# Mutating a minibinder against an NlpC/P60 protein

A valine in a β-strand marks this site on the NlpC/P60 domain-containing protein from Priestia koreensis. The starting 91-residue minibinder hydrogen-bonds to its backbone and packs against it.

Target: MSTETLKNLGSPVPVSDMQPGDLVFFDTYKKDGHVGIYAGNGKFLECQGKTGVYIADMSKGYFQRKFNGRVRRI

Starting binder: MLNLSGYKASETFIKENGKYYLTIYFTDIKTGKQKKPKKILLKDSETAKTIRDNVSLRRRRGRRQRRKNRSYKNSHSRLAALLYVFVEMQQ

Co-folded model of the target and the binder:
Amino acid sequence: MSTETLKNLGSPVPVSDMQPGDLVFFDTYKKDGHVGIYAGNGKFLECQGKTGVYIADMSKGYFQRKFNGRVRRI
Amino acid sequence: MLNLSGYKASETFIKENGKYYLTIYFTDIKTGKQKKPKKILLKDSETAKTIRDNVSLRRRRGRRQRRKNRSYKNSHSRLAALLYVFVEMQQ
């Protein structure tokens, strides 16, 4: 799995224009180390192994702090 | 402009054995042939509802102003295709 491939897909999108379906990137253990799909209202979709896809919050807490402003629209 | 290697995507939401799934179909734009569909496990009904709402969200108030049936390269299932690619790359 490689977020390096995803971080350059599509076109850059300003954070102020972020829409559901856009990829959002986070600086976790490394720059752009975690990626999700924006779902609106400060939420994003992520996959954690066998538990499947679920919703996480980027409007506060850990992911708010790690969000690096990279948004890609494919 | 999403064109997953020359494919259009569509999706179906399924509940089986108490679990929620998004099943994604890819149709080759040039040949019309479909790849084997892919199933994605969704953690719960809230996640499924959120994805379903997003799939139809694309500036929905302008849908009728779009050409009737999306005969252009725009996939009505952009989010589903992205989610599939995303899940594949996260594995």
């Amino acid at each position: 799995m490689s977020t390096e491939t995803l971080k350059n897909l599509g076109s850059p999108v300003p954070v102020s224009d972020m829409q559901p379906g856009d990829l959002v990137f986070f600086d976790t253990y490394k720059k752009d180390g975690h990626v999700g799909i924006y779902a609106g209202n400060g939420k994003f979709l992520e996959c954690q192994g066998k538990t499947g896809v679920y919703i996480a919050d980027m409007s506060k807490g850990y992911f708010q702090r790690k969000f690096n402003g990279r948004v890609r629209r494919i | 402009m999403l064109n997953l290697s020359g494919y259009k995507a569509s999706e179906t939401f399924i509940k089986e054995n108490g679990k929620y799934y998004l099943t994604i179909y890819f149709t080759d734009i040039k040949t019309g042939k479909q790849k084997k569909p892919k199933k994605i496990l969704l953690k719960d009904s809230e996640t499924a509802k959120t994805i379903r709402d997003n799939v139809s969200l694309r500036r929905r108030r302008g849908r009728r102003q779009r050409r009737k049936n999306r005969s252009y390269k725009n996939s009505h299932s952009r989010l589903a295709a992205l989610l599939y690619v995303f899940v594949e790359m996260q594995q």

Every structure here is computed, as is every verdict on whether binding goes up, down or nowhere; nothing is measured.

That valine is target V53. The binder meets it through L41 on strand 3, L42 and K43 in the following loop, and T47 on helix 1. Helix 1 also covers target A39, L45 and I55, while helix 2 lies against target I37 and I74. Mutations always refer to the binder, and the starting design is the current lead until a candidate displaces it.

## K43E and L82W

With K43E and L82W, predicted affinity falls. Binder K43 hydrogen-bonds through its backbone to target V53 and packs against Y54, while binder L82 rests on target I37 and I74. The model cannot place the candidate confidently, so charge reversal and added bulk are both possible causes.

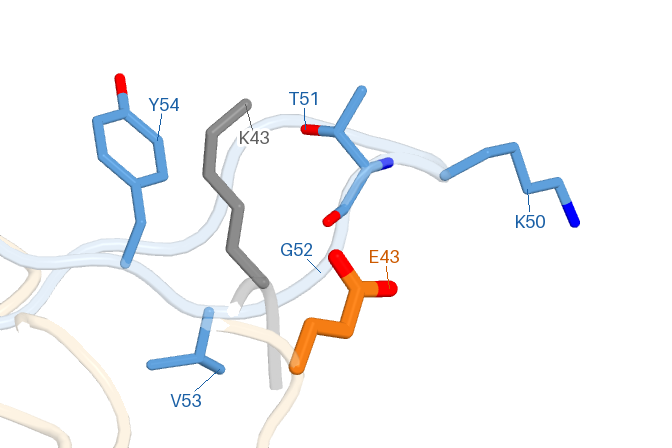
K43E overlaid on the earlier pose near target V53 and Y54, with the old side chain gray, the new one orange and target residues blue. Throughout, dashed lines are the polar contacts of just the one model drawn; only those that persist from model to model count as bonds in the text.

## I40Y and R78E

I40Y with R78E scores below the current lead. Binder I40 only grazes target V53, and binder R78 brushes the region around target D22 and R73. No reliable pose emerges, and such faint contacts do not explain the loss.

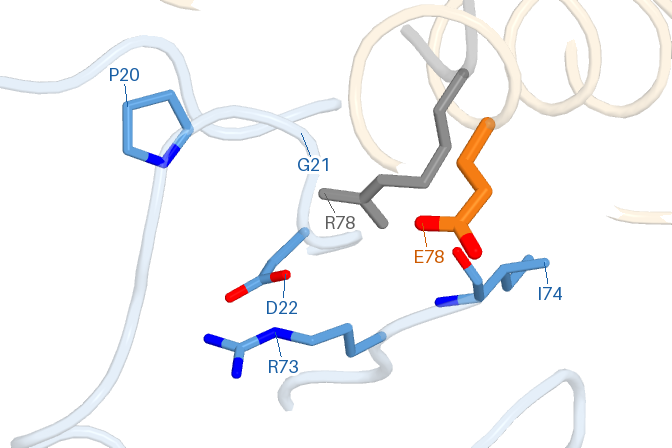
R78E overlaid on the earlier pose near target D22, R73 and I74.

## T50I and L83M

The pair T50I and L83M is predicted to be deleterious. Binder T50 packs against target I55, while L83 has no consistent partner. Isoleucine seems a natural match for a nonpolar neighbor, but the candidate's placement is too uncertain to show what goes amiss.

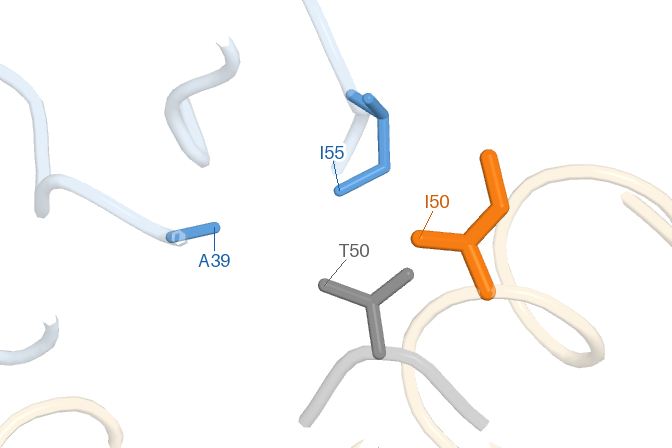
T50I beside target A39 and I55.

## E46M, I51K, L57V and M89Y

Together, E46M, I51K, L57V and M89Y come out behind in the prediction. Binder E46 and I51 cover target I55 and L45 respectively; L57 and M89 make little or no contact. A lysine charge against leucine could be costly, though no dependable pose is available to check this.

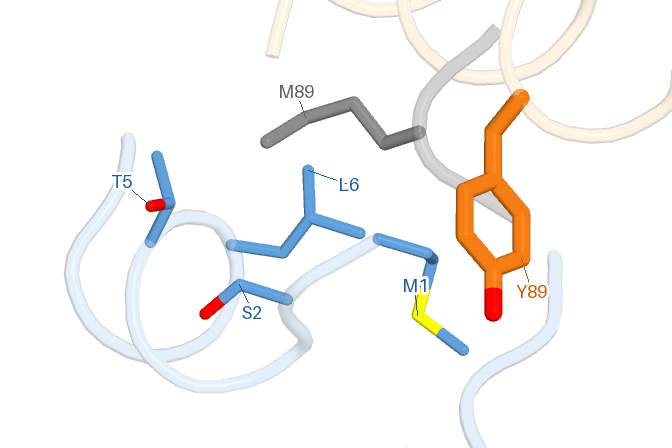
M89Y overlaid on the earlier pose near target M1 and L6.

## K43R, N54Q, L79I and L83D

A candidate carrying K43R, N54Q, L79I and L83D is less likely to bind, by the model. In the current lead, K43 pairs with the target strand and N54 hydrogen-bonds to the backbone of target A39; neither leucine has a steady contact. The new pose is uncertain, and the four effects cannot be separated.

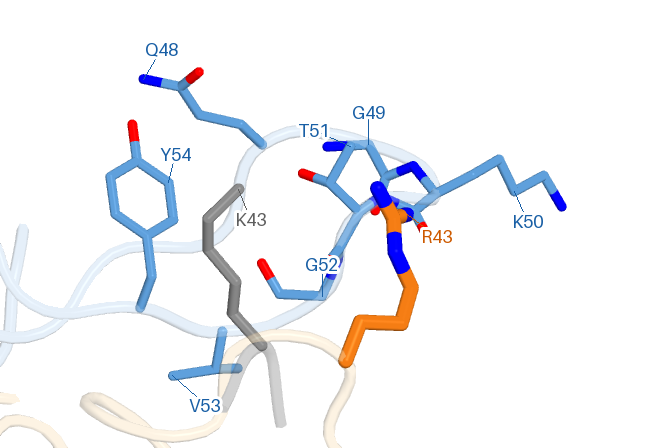
K43R overlaid on the earlier pose near target V53 and Y54.

## R58F

Predicted affinity rises with R58F, and this candidate becomes the current lead. The arginine on helix 1 has no stable partner, whereas phenylalanine packs onto target P20 and G21. Proline's ring and glycine's exposed backbone offer a good surface for an aromatic side chain, which plausibly outweighs binder N54 losing its packing on target A39.

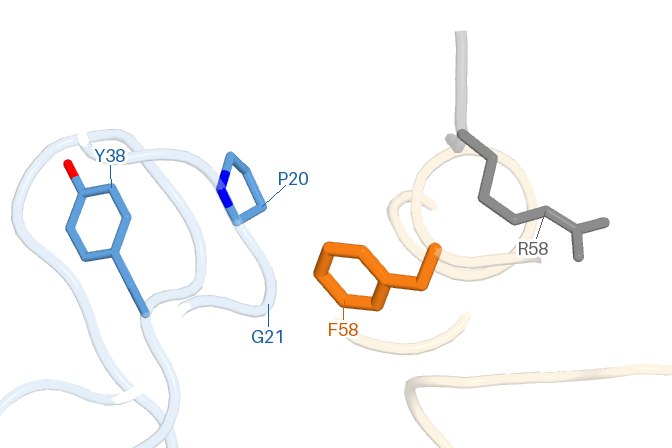
R58F near target P20 and G21, with the old binder overlaid on the new pose.

## E46L and R78E

E46L plus R78E is predicted to be neutral, so the current lead stays. Binder position 46 packs on target I55 as either residue, and position 78 just skims target I74 with either charge. Tolerance of R78E here casts suspicion on I40Y in the earlier pairing, although the background differs.

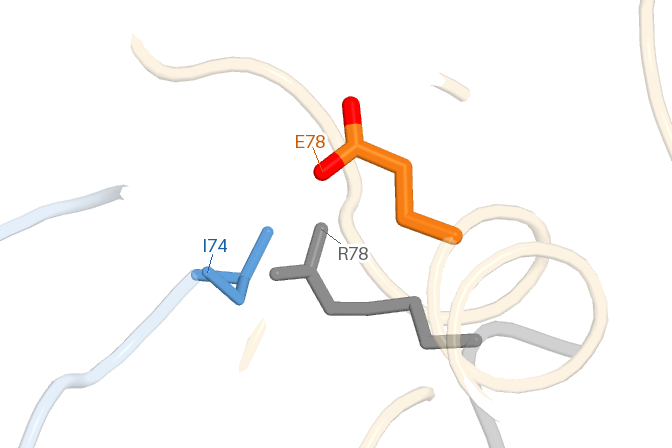
R78E beside target I74.

## L41F, L42W, T50R and F58K

Combining L41F, L42W, T50R and F58K scores far below the current lead. The binder's two leucines sit on target G52 and V53, its T50 on I55, and its F58 on P20 and G21. Larger rings may crowd the strand, and new charges may suit the nonpolar surfaces poorly, but the model finds no convincing arrangement.

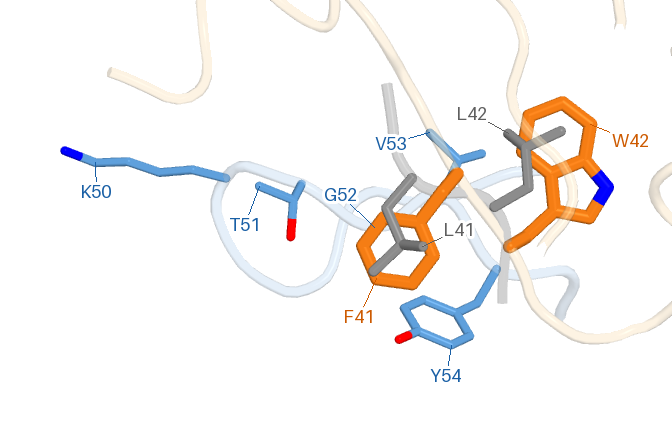
L41F and L42W along target G52, V53 and Y54.

## F58E and L83D

Predicted affinity drops with F58E and L83D. Binder F58 packs on target P20 and G21, and in the current lead L83 reaches target I37 and V53. Neither acidic replacement keeps a steady contact. Losing both nonpolar patches is the likely cost, despite new packing between binder F86 and target L45.

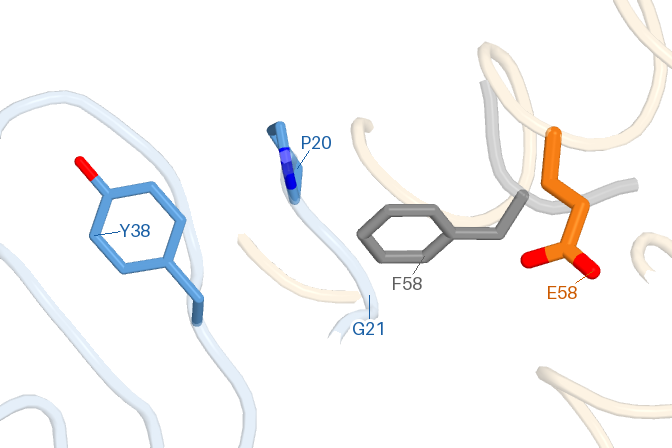
F58E near target P20, G21 and Y38.

## L41R and T47E

L41R with T47E comes out far behind in the prediction. Binder L41 packs on target G52 and pairs with the V53 backbone, while binder T47 nestles against target V53, Y54 and I55. No trustworthy pose remains, perhaps because these close-packed positions accommodate charge badly.

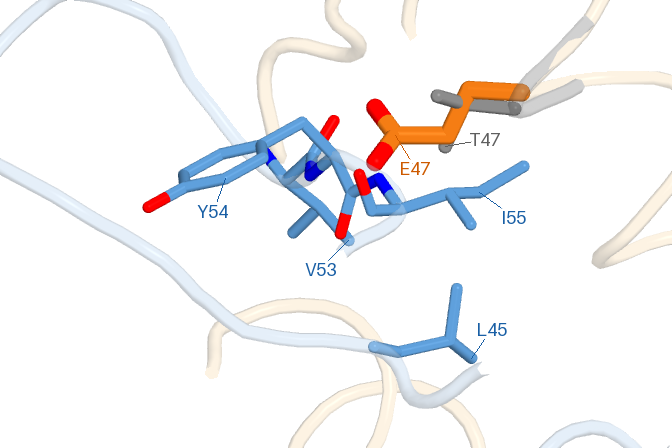
T47E overlaid on the earlier pose near target V53, Y54 and I55.

## Q90E

Q90E alone is predicted to be deleterious. The glutamine hardly reaches target C47, whereas glutamate packs on C47 and G49. Other contacts also appear, including a salt bridge from binder E46 to target K43. However, binder L41 and L42 lose their packing on target G52 and V53, suggesting that this grip matters more than the additions.

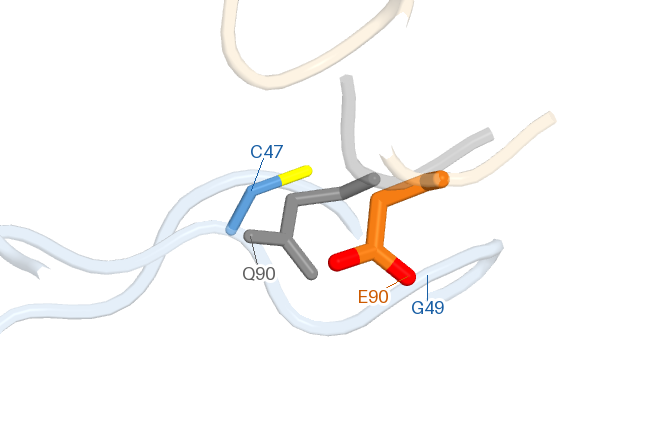
Q90E beside target C47 and G49.

## L41Q and K43M

The L41Q and K43M candidate scores below the current lead. Binder Q41 adds a backbone hydrogen bond to target T51 but gives up leucine's packing on G52. Binder M43 keeps its backbone bond and extends its packing from target Y54 to G52 and V53. Binder L42 again loses target V53, so extra hydrogen bonding seems not to replace the leucines' fit.

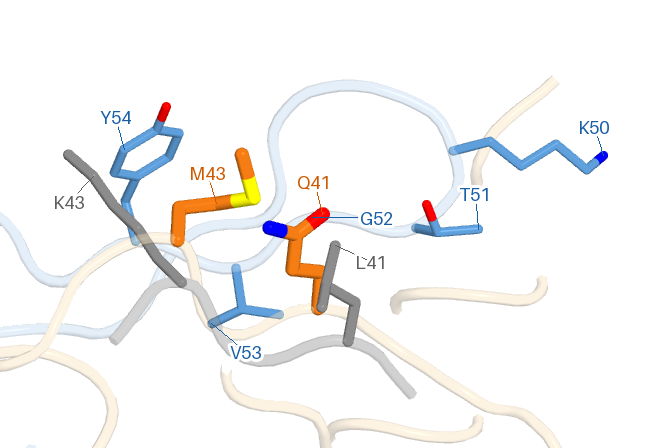
K43M and L41Q along target T51, G52, V53 and Y54.

## L42F and T47M

With L42F and T47M, the binder is far less likely to bind, by the model. Both original residues pack on target V53, and T47 also meets Y54 and I55. The candidate cannot be placed reliably. Both replacements are uncharged but larger, which points tentatively to limited space.

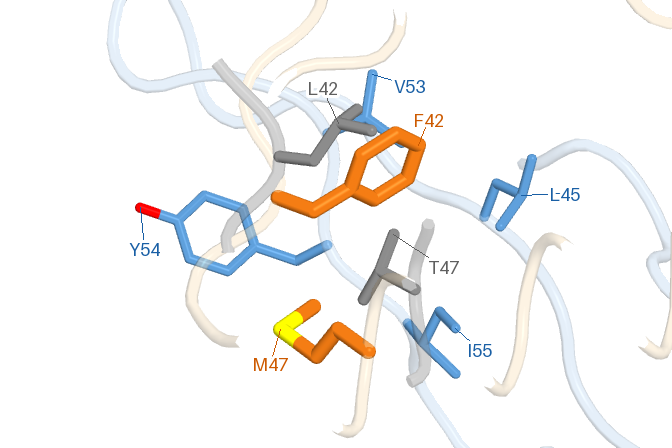
T47M and L42F near target V53, Y54 and I55.

## N54H and Q90A

Predicted affinity rises sharply with N54H and Q90A, making this the current lead. Binder N54 only brushes target P20 and A39; histidine packs on A39 and hydrogen-bonds to the backbone of G21 and Y38. Binder position 90 remains marginal to target C47. The pose shifts: binder T50 moves from target I55 to L45, while binder F58 gains target I74 and binder L2 gains target L9. Histidine is the more obvious contributor, but it is not tested alone.

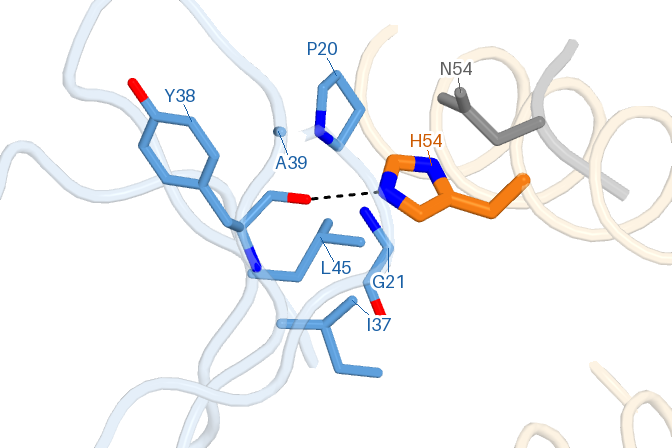
N54H near target G21, Y38 and A39, with the old binder overlaid on the new pose.

## R78Q

R78Q leaves predicted affinity about the same and is not carried forward. Both side chains pack on target I74, which gains binder A81 as a partner and loses L82. Binder position 78 apparently needs no positive charge.

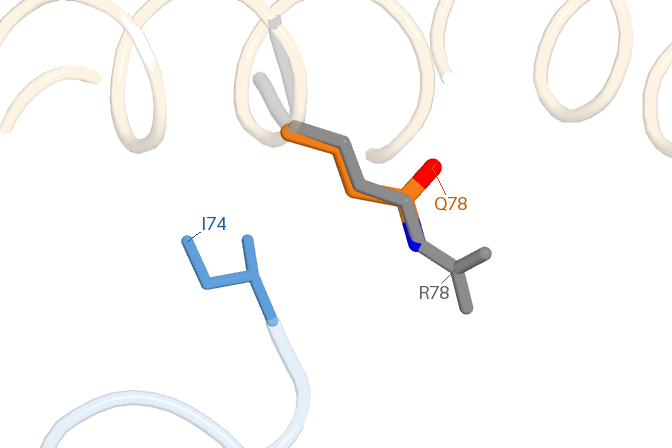
R78Q beside target I74.

## V85D and M89R

V85D with M89R is predicted to be strongly deleterious. Binder V85 sits among target L6, L23 and I37, but aspartate keeps only a slight touch on L6. Binder M89 covers target I37 and E46; arginine instead packs on S2 and L6 and hydrogen-bonds to the M1 backbone. The pose shifts, and binder F58 loses target I74. Charges probably fit this largely hydrophobic patch poorly.

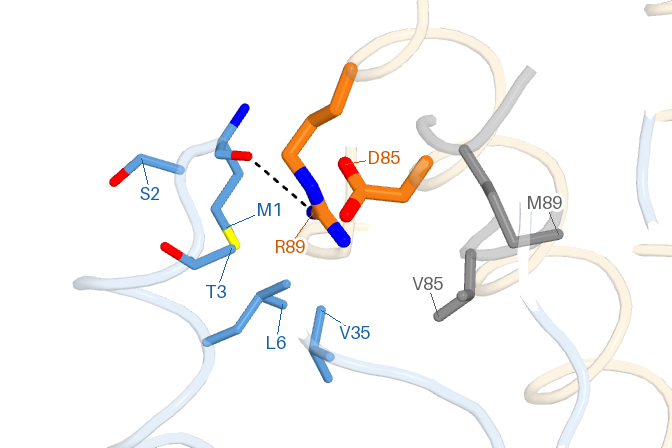
M89R and V85D near target M1, S2 and L6, with the old binder overlaid on the new pose.

## K33E, H54V, L57A and E88Q

The set K33E, H54V, L57A and E88Q comes out ahead in the prediction and becomes the current lead. Binder V54 trades histidine's hydrogen bonds for packing on target P20, keeping A39. Binder E33 and A57 have no steady contacts, and Q88 touches target L6 more lightly than glutamate does. Binder R61 gains a salt bridge to target D22 and a hydrogen bond to the P20 backbone, while binder T50 regains target I55 and binder F58 loses target G21. Smaller side chains may let helix 1 settle differently, but no single mutation can be credited.

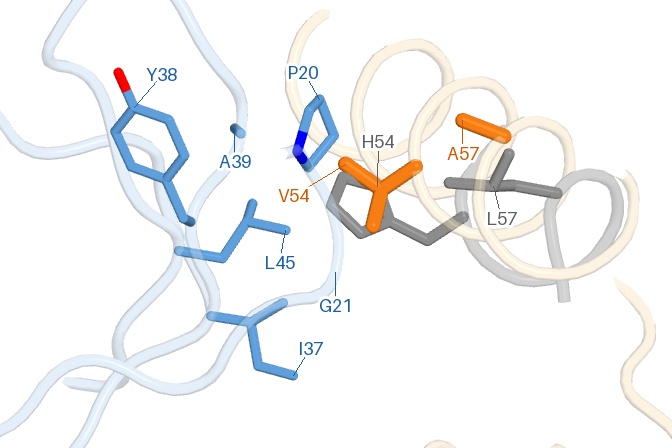
H54V and L57A near target P20, G21 and A39.

## The resulting design

The best design carries K33E, N54V, L57A, R58F, E88Q and Q90A. It scores far above the start, with a confidently modelled interface.

Final binder: MLNLSGYKASETFIKENGKYYLTIYFTDIKTGEQKKPKKILLKDSETAKTIRDVVSAFRRRGRRQRRKNRSYKNSHSRLAALLYVFVQMAQ

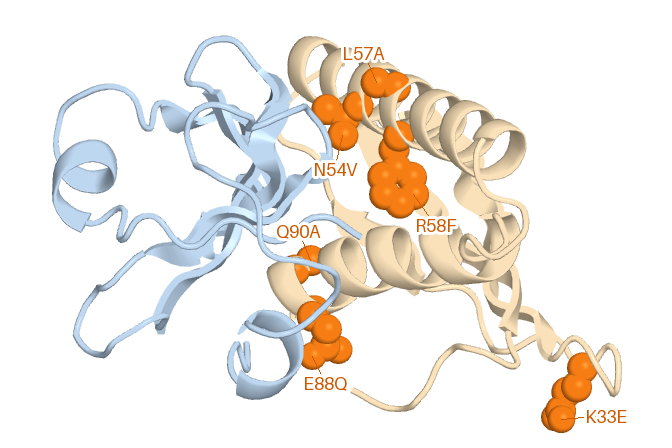
The final complex, with the target pale blue, the binder pale orange and side chains that differ from the start as orange spheres.

## What this target wants

Along target G52 to I55, the predictions favor backbone pairing through binder positions 41 and 43, leucines at 41 and 42, and a compact threonine at 47. Binder T50 and I51 continue the packing onto target L45.

On helix 1, they favor phenylalanine at 58, the only gain traced to a single mutation; it ends up against target I74. Position 54, beside target A39, can be a hydrogen-bonding histidine or a compact valine. Binder R61 supplies a salt bridge to target D22, though it also lies near the like charge of target R73.

On helix 2, they favor nonpolar residues at 82, 85, 86 and 89, all meeting target I37. Positions 46 and 78 appear more forgiving.

The predictions disfavor added bulk around target V53, new charges against the hydrophobic patches, and glutamate at binder position 90. Most of these warnings rest on combined mutations, so they apply more securely to regions than to individual residues.